# Redesigning a minibinder against RecX

The target is the regulatory protein RecX from a Saprospiraceae bacterium.

Target sequence: MYLSKENLILKLRHYCAYQDRCQSEVEQKLRKLGADEEMEGEVILHLLQEGFLNEERFAKSYARGKFRHLQWGRIKIRAGLQAKKVSEPLLKIAMMEIDENEYRQTLHQLLERDMEHYGDKSKVIQHLLAKGFEYELILESMKTM

Starting binder: VKKDDDDDDEDDTKLFVRALKAKDDKEFRRELKKIRKRFGFTKEQYKALVNGFKKYRKMVKAQ

Co-folded model of the target and the binder:
Amino acid sequence: MYLSKENLILKLRHYCAYQDRCQSEVEQKLRKLGADEEMEGEVILHLLQEGFLNEERFAKSYARGKFRHLQWGRIKIRAGLQAKKVSEPLLKIAMMEIDENEYRQTLHQLLERDMEHYGDKSKVIQHLLAKGFEYELILESMKTM
Amino acid sequence: VKKDDDDDDEDDTKLFVRALKAKDDKEFRRELKKIRKRFGFTKEQYKALVNGFKKYRKMVKAQ
Repeated sequence: MYLSKENLILKLRHYCAYQDRCQSEVEQKLRKLGADEEMEGEVILHLLQEGFLNEERFAKSYARGKFRHLQWGRIKIRAGLQAKKVSEPLLKIAMMEIDENEYRQTLHQLLERDMEHYGDKSKVIQHLLAKGFEYELILESMKTM
Repeated sequence: VKKDDDDDDEDDTKLFVRALKAKDDKEFRRELKKIRKRFGFTKEQYKALVNGFKKYRKMVKAQ
């Protein structure tokens, strides 16, 4: 490790300012920059104190972003947050950012679009399952078509 | 969200598709193990995912 604490803080400020980061992403970045465990803890504490790193803000932004911009279902969004080591309490908070009515409306719109595209019920269900939507909810949505 | 990590998200979708398209139960269980390892699901979350995937596969086989 050859970067000073001050240089690591500056680099990580920029990394976090580019987009919200979770702590596991910051830890991985610091290890790639050669930080040892003590330096890692010091830099992370600094980022937390300054508000550059905020796990709840990250989790909420992730859930909203994946749902609104990529139209992911909750299973896939939850899986992504778990892979990033977001705690279960924060995961629950983040998932509440997805309005239930909005979620069901998005699923129904995707279902109609995919039926036009594929023309095959089984292919549509497969595609929506792969996007992380719940099987039972997909079937409920199909009954209202 | 615009992230470099989004490439991993595309690979994650492929894992779901592989399990859903599995030709037999042996392949299905193998792909599910990869999914469980990749994401670290809680027991309840994994059970729900698997149940939905099983129901889909049974529906397809009944056709």

All structures and binding effects described here are computed predictions, not laboratory measurements.

## 1. D9L and K14R

Problem: What do D9L and K14R, both in helix 1, do to the starting binder, our reference?

Solution: The mutant is predicted to bind worse. L9 still rests against target W72, but loses the aspartate's salt bridge to target K66 and the backbone hydrogen bond to target K76. Position 14 has no stable contact as either residue, so the lost polar links are the likelier cause.

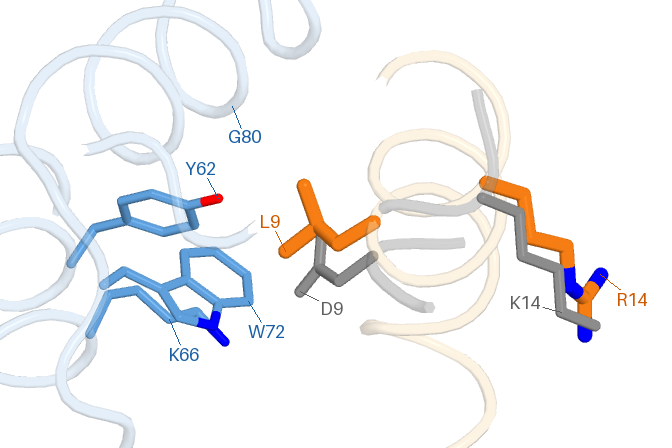
D9L and K14R, with old side chains in gray, new ones in orange, and target Y62, K66, W72 and G80 in blue. Only one of the repeated predictions is pictured each time, with dashes for its possible hydrogen bonds; only those that persist from model to model count as bonds in the text.

## 2. F39L and Y56Q

Problem: How does the binder fare with F39L in a loop and Y56Q in helix 3?

Solution: The calculation strongly disfavors the pair and finds no reliable binding pose. In the reference, F39 touches target A79, while Y56 nestles among target S122, I125, Q126, L129 and Y135, hydrogen-bonding to Q126 and the S122 backbone. Losing the tyrosine probably matters more, though the effects are not separated.

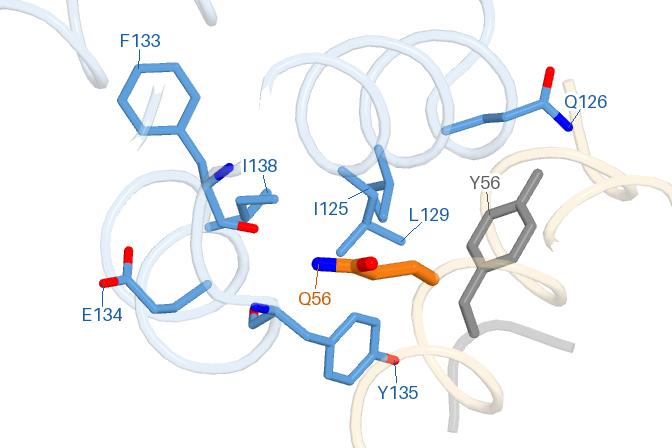
Y56Q laid onto the reference pose, with target I125, Q126, L129 and Y135.

## 3. Y56E and V60A

Problem: What happens when helix 3 takes Y56E and V60A together?

Solution: Predicted binding is far worse, and the binder cannot be placed with confidence. V60 only grazes target S122, so suspicion falls on Y56E, which puts a charge where a ring lay against the nonpolar target residues I125 and L129.

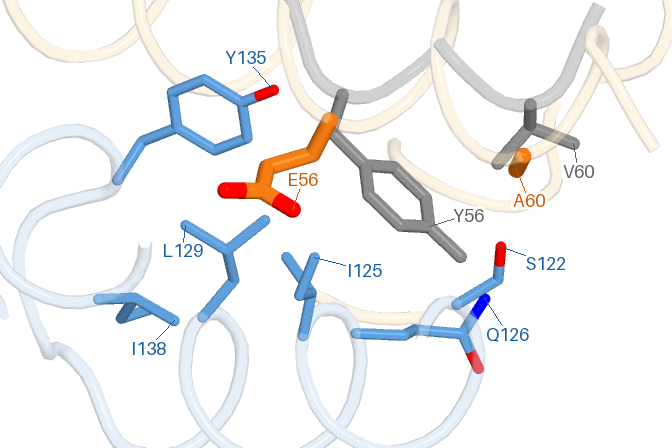
Y56E and V60A laid onto the reference pose, with target S122, I125, Q126, L129 and Y135.

## 4. D5E

Problem: Does lengthening an acidic side chain in helix 1, with D5E, make a difference?

Solution: The calculation has no real preference, and D5 stays. Either acid sits near target E25, so the extra methylene leaves the like charges close together.

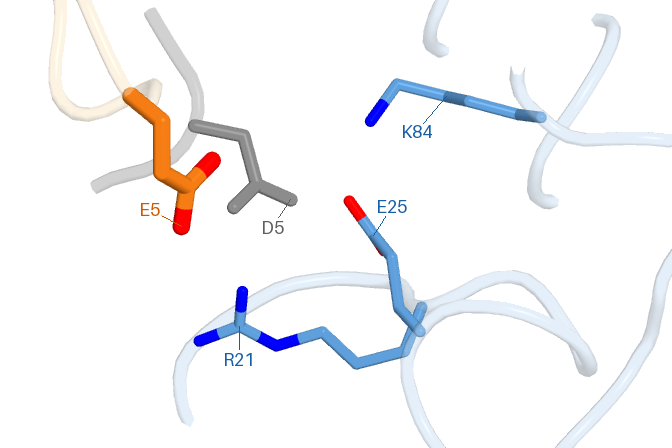
D5E with target R21, E25 and K84.

## 5. F53L

Problem: What is the effect of F53L alone, in helix 3?

Solution: This mutant is predicted to bind far worse, with no dependable pose. F53 lies against target L129, a modest contact for so large an effect. Leucine is also hydrophobic, so the ring's size or shape may be needed to fill the space or brace the helix.

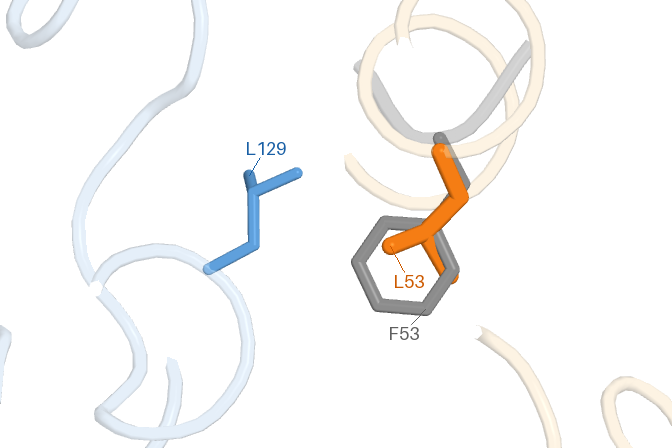
F53L with target L129.

## 6. Y56K

Problem: How does Y56K in helix 3 fare as a single substitution?

Solution: It is heavily disfavored by the calculation, and no convincing complex emerges. Replacing Y56 is thus enough on its own to undo the modelled interface. Lysine, like glutamine and glutamate, presumably cannot supply both a broad ring face and the hydrogen bonds to target S122 and Q126.

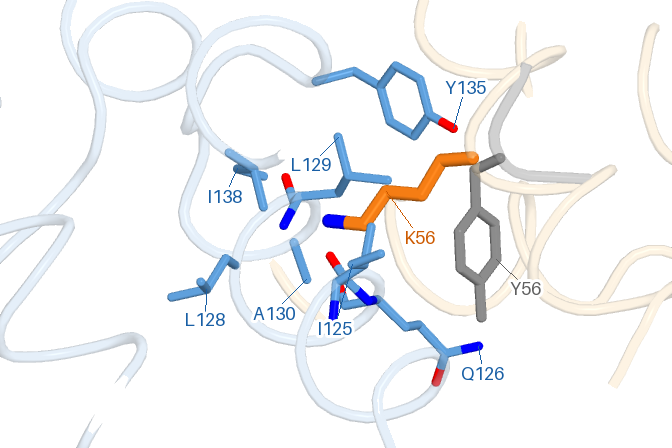
Y56K laid onto the reference pose, with target I125, Q126, L129 and Y135.

## 7. D12E

Problem: What does the longer acid of D12E do in helix 1?

Solution: Predicted binding is about the same, so D12 remains. The aspartate only brushes target K76. Glutamate also reaches toward target Y62, W72, A79, G80 and A83, but every one of these contacts is glancing.

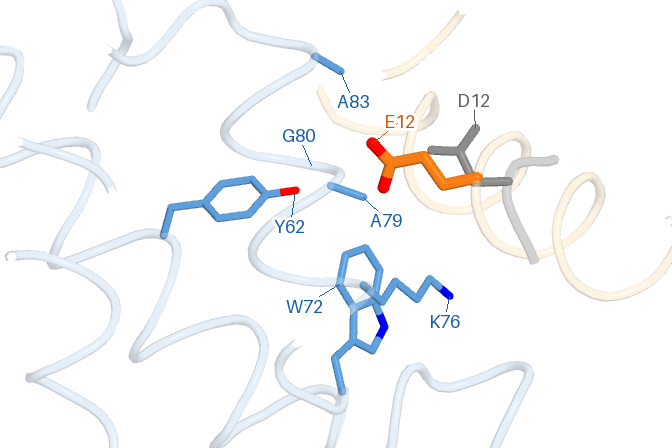
D12E with target Y62, W72, K76, A79, G80 and A83.

## 8. K3V and L20I

Problem: What follows from K3V in the N-terminal loop and L20I in helix 1?

Solution: The calculation rates the mutant level with the reference, which stands. V3 gives up a faint contact with target Q19, while I20 covers target Q126, L129 and A130 as leucine does. Binder F16 gains contact with target K76, and binder F39 with target A83, without evident benefit.

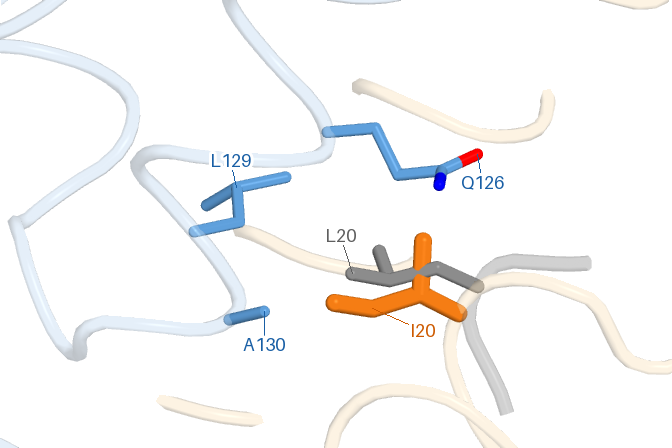
L20I with target Q126, L129 and A130.

## 9. K3L and L20P

Problem: How do the same positions respond to K3L and L20P?

Solution: Binding is predicted to be far worse, and the pose becomes uncertain. K3 hardly engages the target, making L20P the likelier cause. Unlike isoleucine, proline lacks the backbone NH that a helix relies on, and it may distort the stretch facing target Q126, L129 and A130.

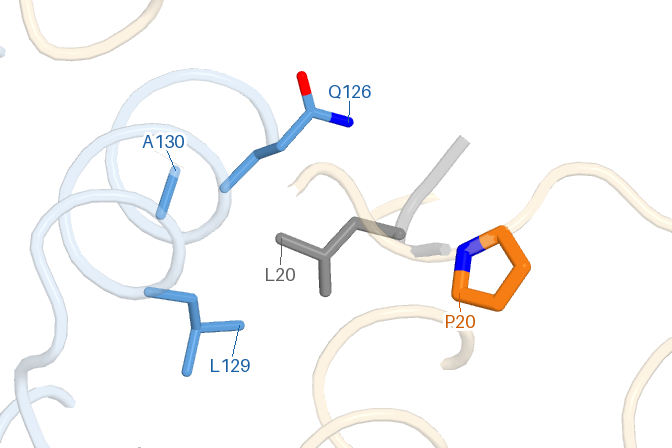
L20P laid onto the reference pose, with target Q126, L129 and A130.

## 10. K21N and F39W

Problem: What comes of pairing K21N in helix 1 with F39W in the loop before helix 3?

Solution: The pair is disfavored by the calculation. N21 hydrogen-bonds to target Q126, where lysine simply leaned, and W39 reaches target A83 as well as A79. However, binder L20 loses target A130, and binder Q45 loses its hydrogen bond to target Q82. The bulkier ring may nudge the interface out of place, though neither substitution is tested alone.

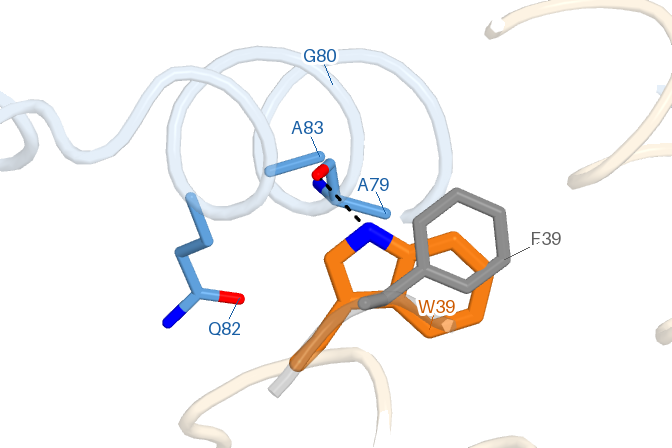
F39W with target A79, G80, Q82 and A83.

## 11. K2L

Problem: Does K2L in the N-terminal loop change anything?

Solution: The mutant is predicted to bind about equally well and is not kept. K2 skims target Y18 and Q19, and leucine finds no lasting partner, so there seems little to lose or gain.

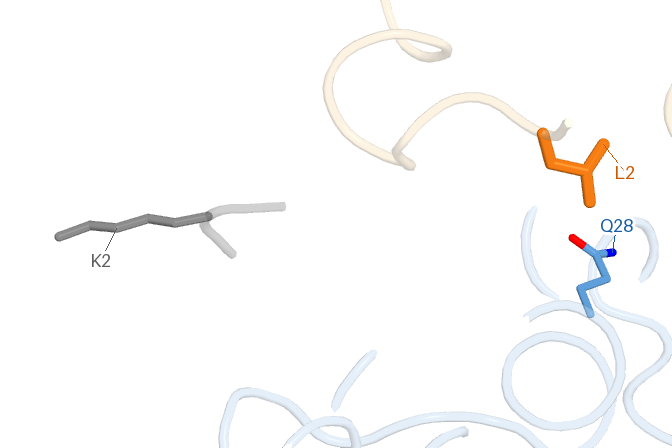
K2L with target Q28, the old binder laid onto the new pose.

## 12. K21E

Problem: What does the charge reversal K21E do in helix 1?

Solution: Computed binding hardly moves, and K21 stays. Glutamate keeps the contact with target Q126 and adds a hydrogen bond to it. That partner is neutral, which may explain why the sign of the charge matters little.

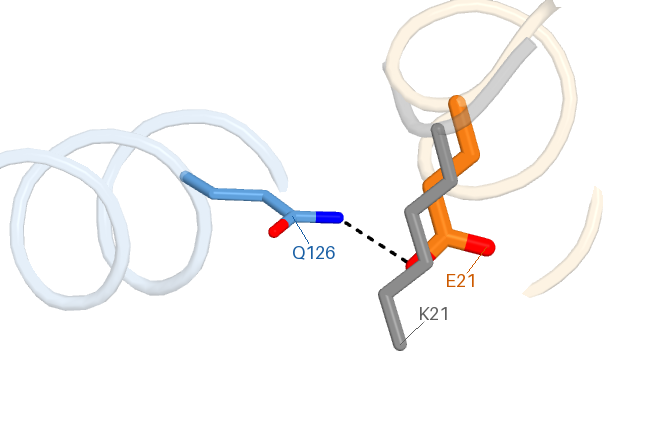
K21E with target Q126.

## 13. Q45D

Problem: How does the binder respond to Q45D in helix 3?

Solution: The mutant is predicted to bind better and becomes the reference. Q45 lies against target R78 and hydrogen-bonds to target Q82. Aspartate keeps the hydrogen bond and forms a salt bridge with the arginine, a charge pairing that plausibly explains the gain. Elsewhere, binder F39 picks up target G80, and binder Y56 sits less snugly against target S122.

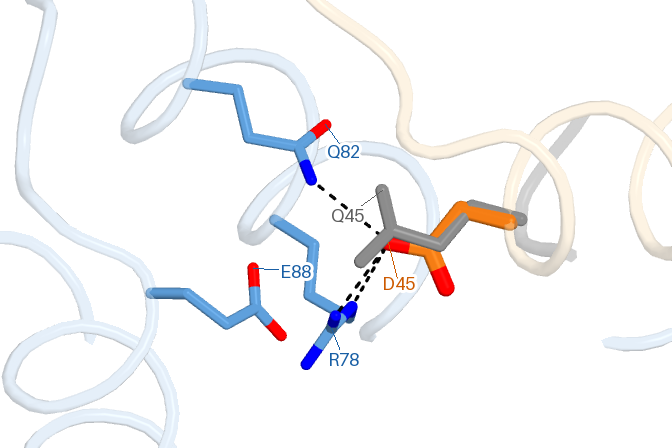
Q45D with target R78, Q82 and E88.

## 14. M59Q

Problem: With D45 in place, what does M59Q do farther along helix 3?

Solution: The calculation finds little to choose between them, so M59 is retained. Methionine rests on target S122 and I125, whereas glutamine instead hydrogen-bonds to target Y135. The polar link appears to offset the lost packing.

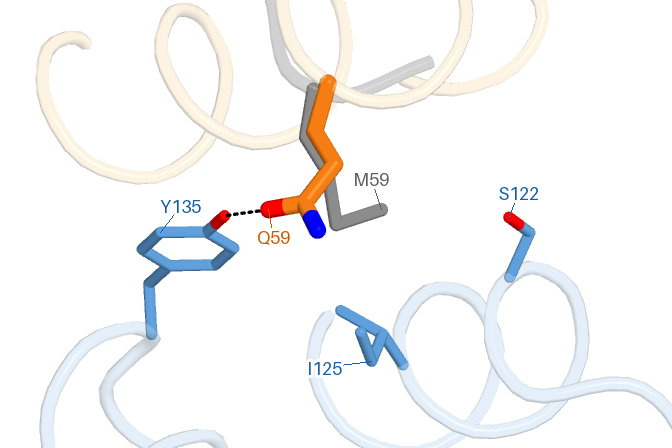
M59Q with target S122, I125 and Y135.

## 15. K54S

Problem: What is the effect of shortening a helix 3 side chain with K54S?

Solution: K54S is favored by the calculation and joins Q45D in the reference. Neither lysine nor serine holds a steady contact with the target, so the contacts do not explain this gain.

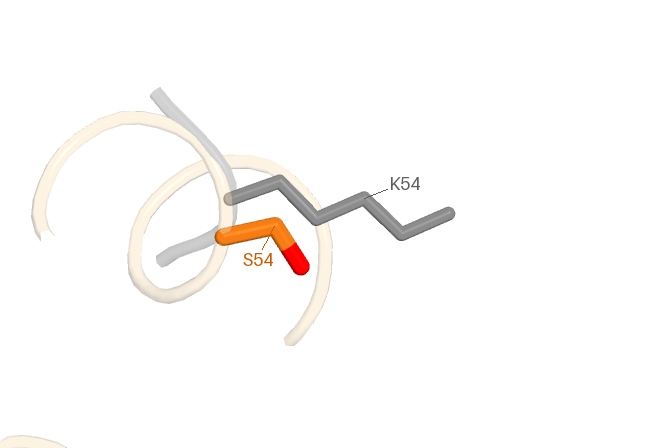
K54S, with no target residue near enough to be drawn.

## 16. F39H and F41M

Problem: What happens when the loop before helix 3 takes F39H and F41M?

Solution: Predicted binding is far worse, with no trustworthy pose. In the current reference, F39 covers target A79, G80 and A83 and shares a backbone hydrogen bond with the last, while binder F41 also meets target A79. Such small residues probably leave a surface suited to broad nonpolar rings, which polar histidine and flexible methionine may fit poorly. Either substitution could be responsible.

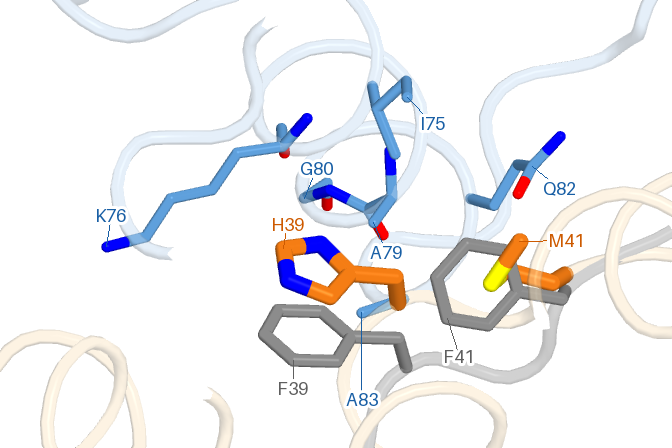
F39H and F41M laid onto the reference pose, with target A79, G80, Q82 and A83.

## 17. K3F and F16W

Problem: How do K3F in the N-terminal loop and F16W in helix 1 fare together?

Solution: The calculation favors the mutant, and both substitutions enter the reference. K3 only grazed target Y15, but F3 settles against target Q19, F58, S61 and Y62, a partly aromatic patch likely to suit a ring. W16 keeps target K76 and A130 and adds I75.

Binder D5 and D6 also gain salt bridges to target K66, and D6 meets target L70. Meanwhile, binder D9 loses its packing against target W72, and binder T13 its hydrogen bond to target K76. This mutant cannot show how the credit divides.

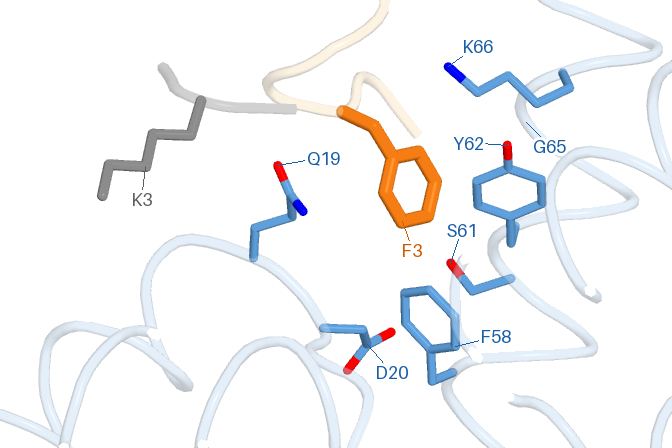
K3F with target Q19, F58, S61 and Y62, the old binder laid onto the new pose.

## 18. F3L

Problem: What does F3L do in the N-terminal loop, with W16 retained?

Solution: The mutant is predicted to bind worse, so F3 stays. Leucine keeps only a faint touch on target Q19. Binder D9 and T13 recover earlier contacts, but D6 loses target L70, while target W72 loses its hydrogen bond with binder D9 and its contact with binder F39. The ring seems to anchor this end of the binder in a way leucine cannot, consistent with valine finding no partner in mutant 8.

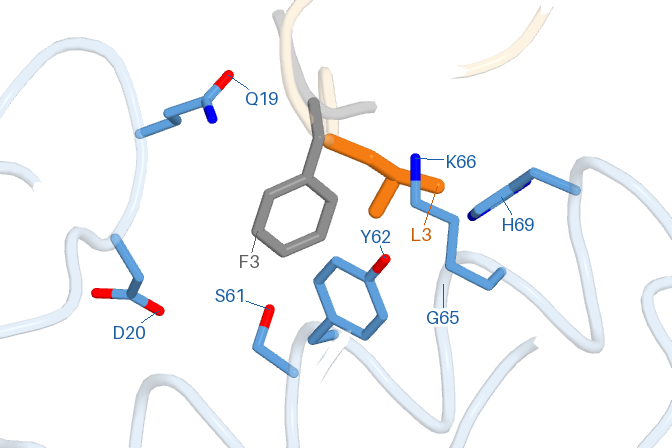
F3L with target Q19, S61, Y62 and K66.

## 19. T13F

Problem: What happens when T13F puts a ring into helix 1?

Solution: Predicted binding is essentially unchanged, and the reference stands. T13 lightly touches target K76, H127 and A130, whereas F13 presses against target W72, K76 and A79 in a shifted pose. Binder K2 and F3 now engage target Y18, and binder D9 forms a salt bridge with target K84, but F3 leaves target F58, S61 and Y62. The gains and losses appear to cancel.

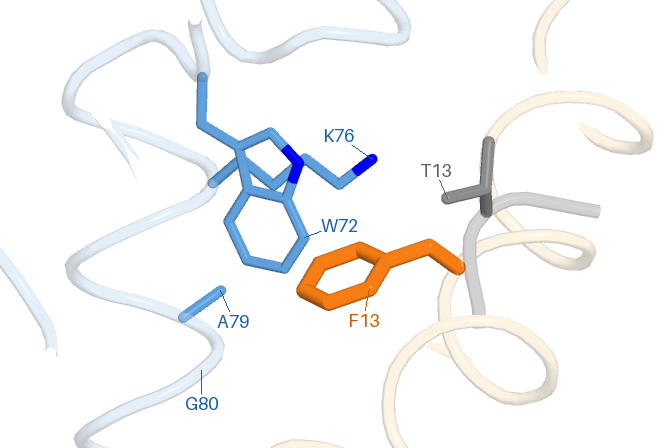
T13F with target W72, K76, A79 and G80, the old binder laid onto the new pose.

## The final design and what RecX wants

The best design is mutant 17, which carries K3F, F16W, Q45D and K54S and is predicted to bind far better than the start, with a confidently modelled interface.

Final binder: VKFDDDDDDEDDTKLWVRALKAKDDKEFRRELKKIRKRFGFTKEDYKALVNGFSKYRKMVKAQ

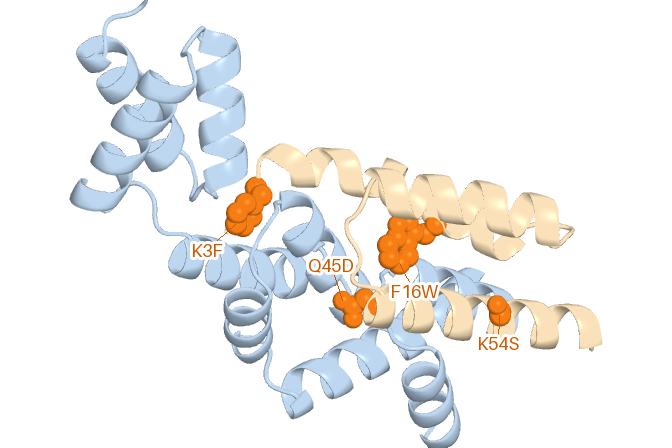
The whole final complex, with the target in pale blue, the binder in pale orange, and the side chains of K3F, F16W, Q45D and K54S as orange spheres.

The predictions favor aromatic side chains at several separate patches. The clearest are binder Y56, which combines packing and hydrogen bonds around target S122, I125, Q126 and L129, and binder F53, beside target L129. Phenylalanine is also preferred at binder position 3, against target F58 and Y62, and apparently at 39 and 41, over target A79, though those positions change only in double mutants. Binder W16 meets target I75, K76 and A130, but its own benefit is untested. Leucine or isoleucine appears to serve at binder position 20.

Around these patches, the calculation favors acids facing the target's basic residues. Binder D45 pairs with target R78, while binder D4, D5 and D6 collectively engage target R21, K66 and K84, and binder D9 hydrogen-bonds to target W72. Serine is preferred to lysine at binder position 54 for no visible reason, and positions 2, 5, 12, 13, 21 and 59 tolerate the single substitutions tried.

The predictions argue against swapping the rings at binder positions 3 and 53 for leucine, or Y56 for a flexible polar or charged residue. With less certainty, they also discourage proline at 20, removing the acid at 9, and replacing the phenylalanines at 39 and 41.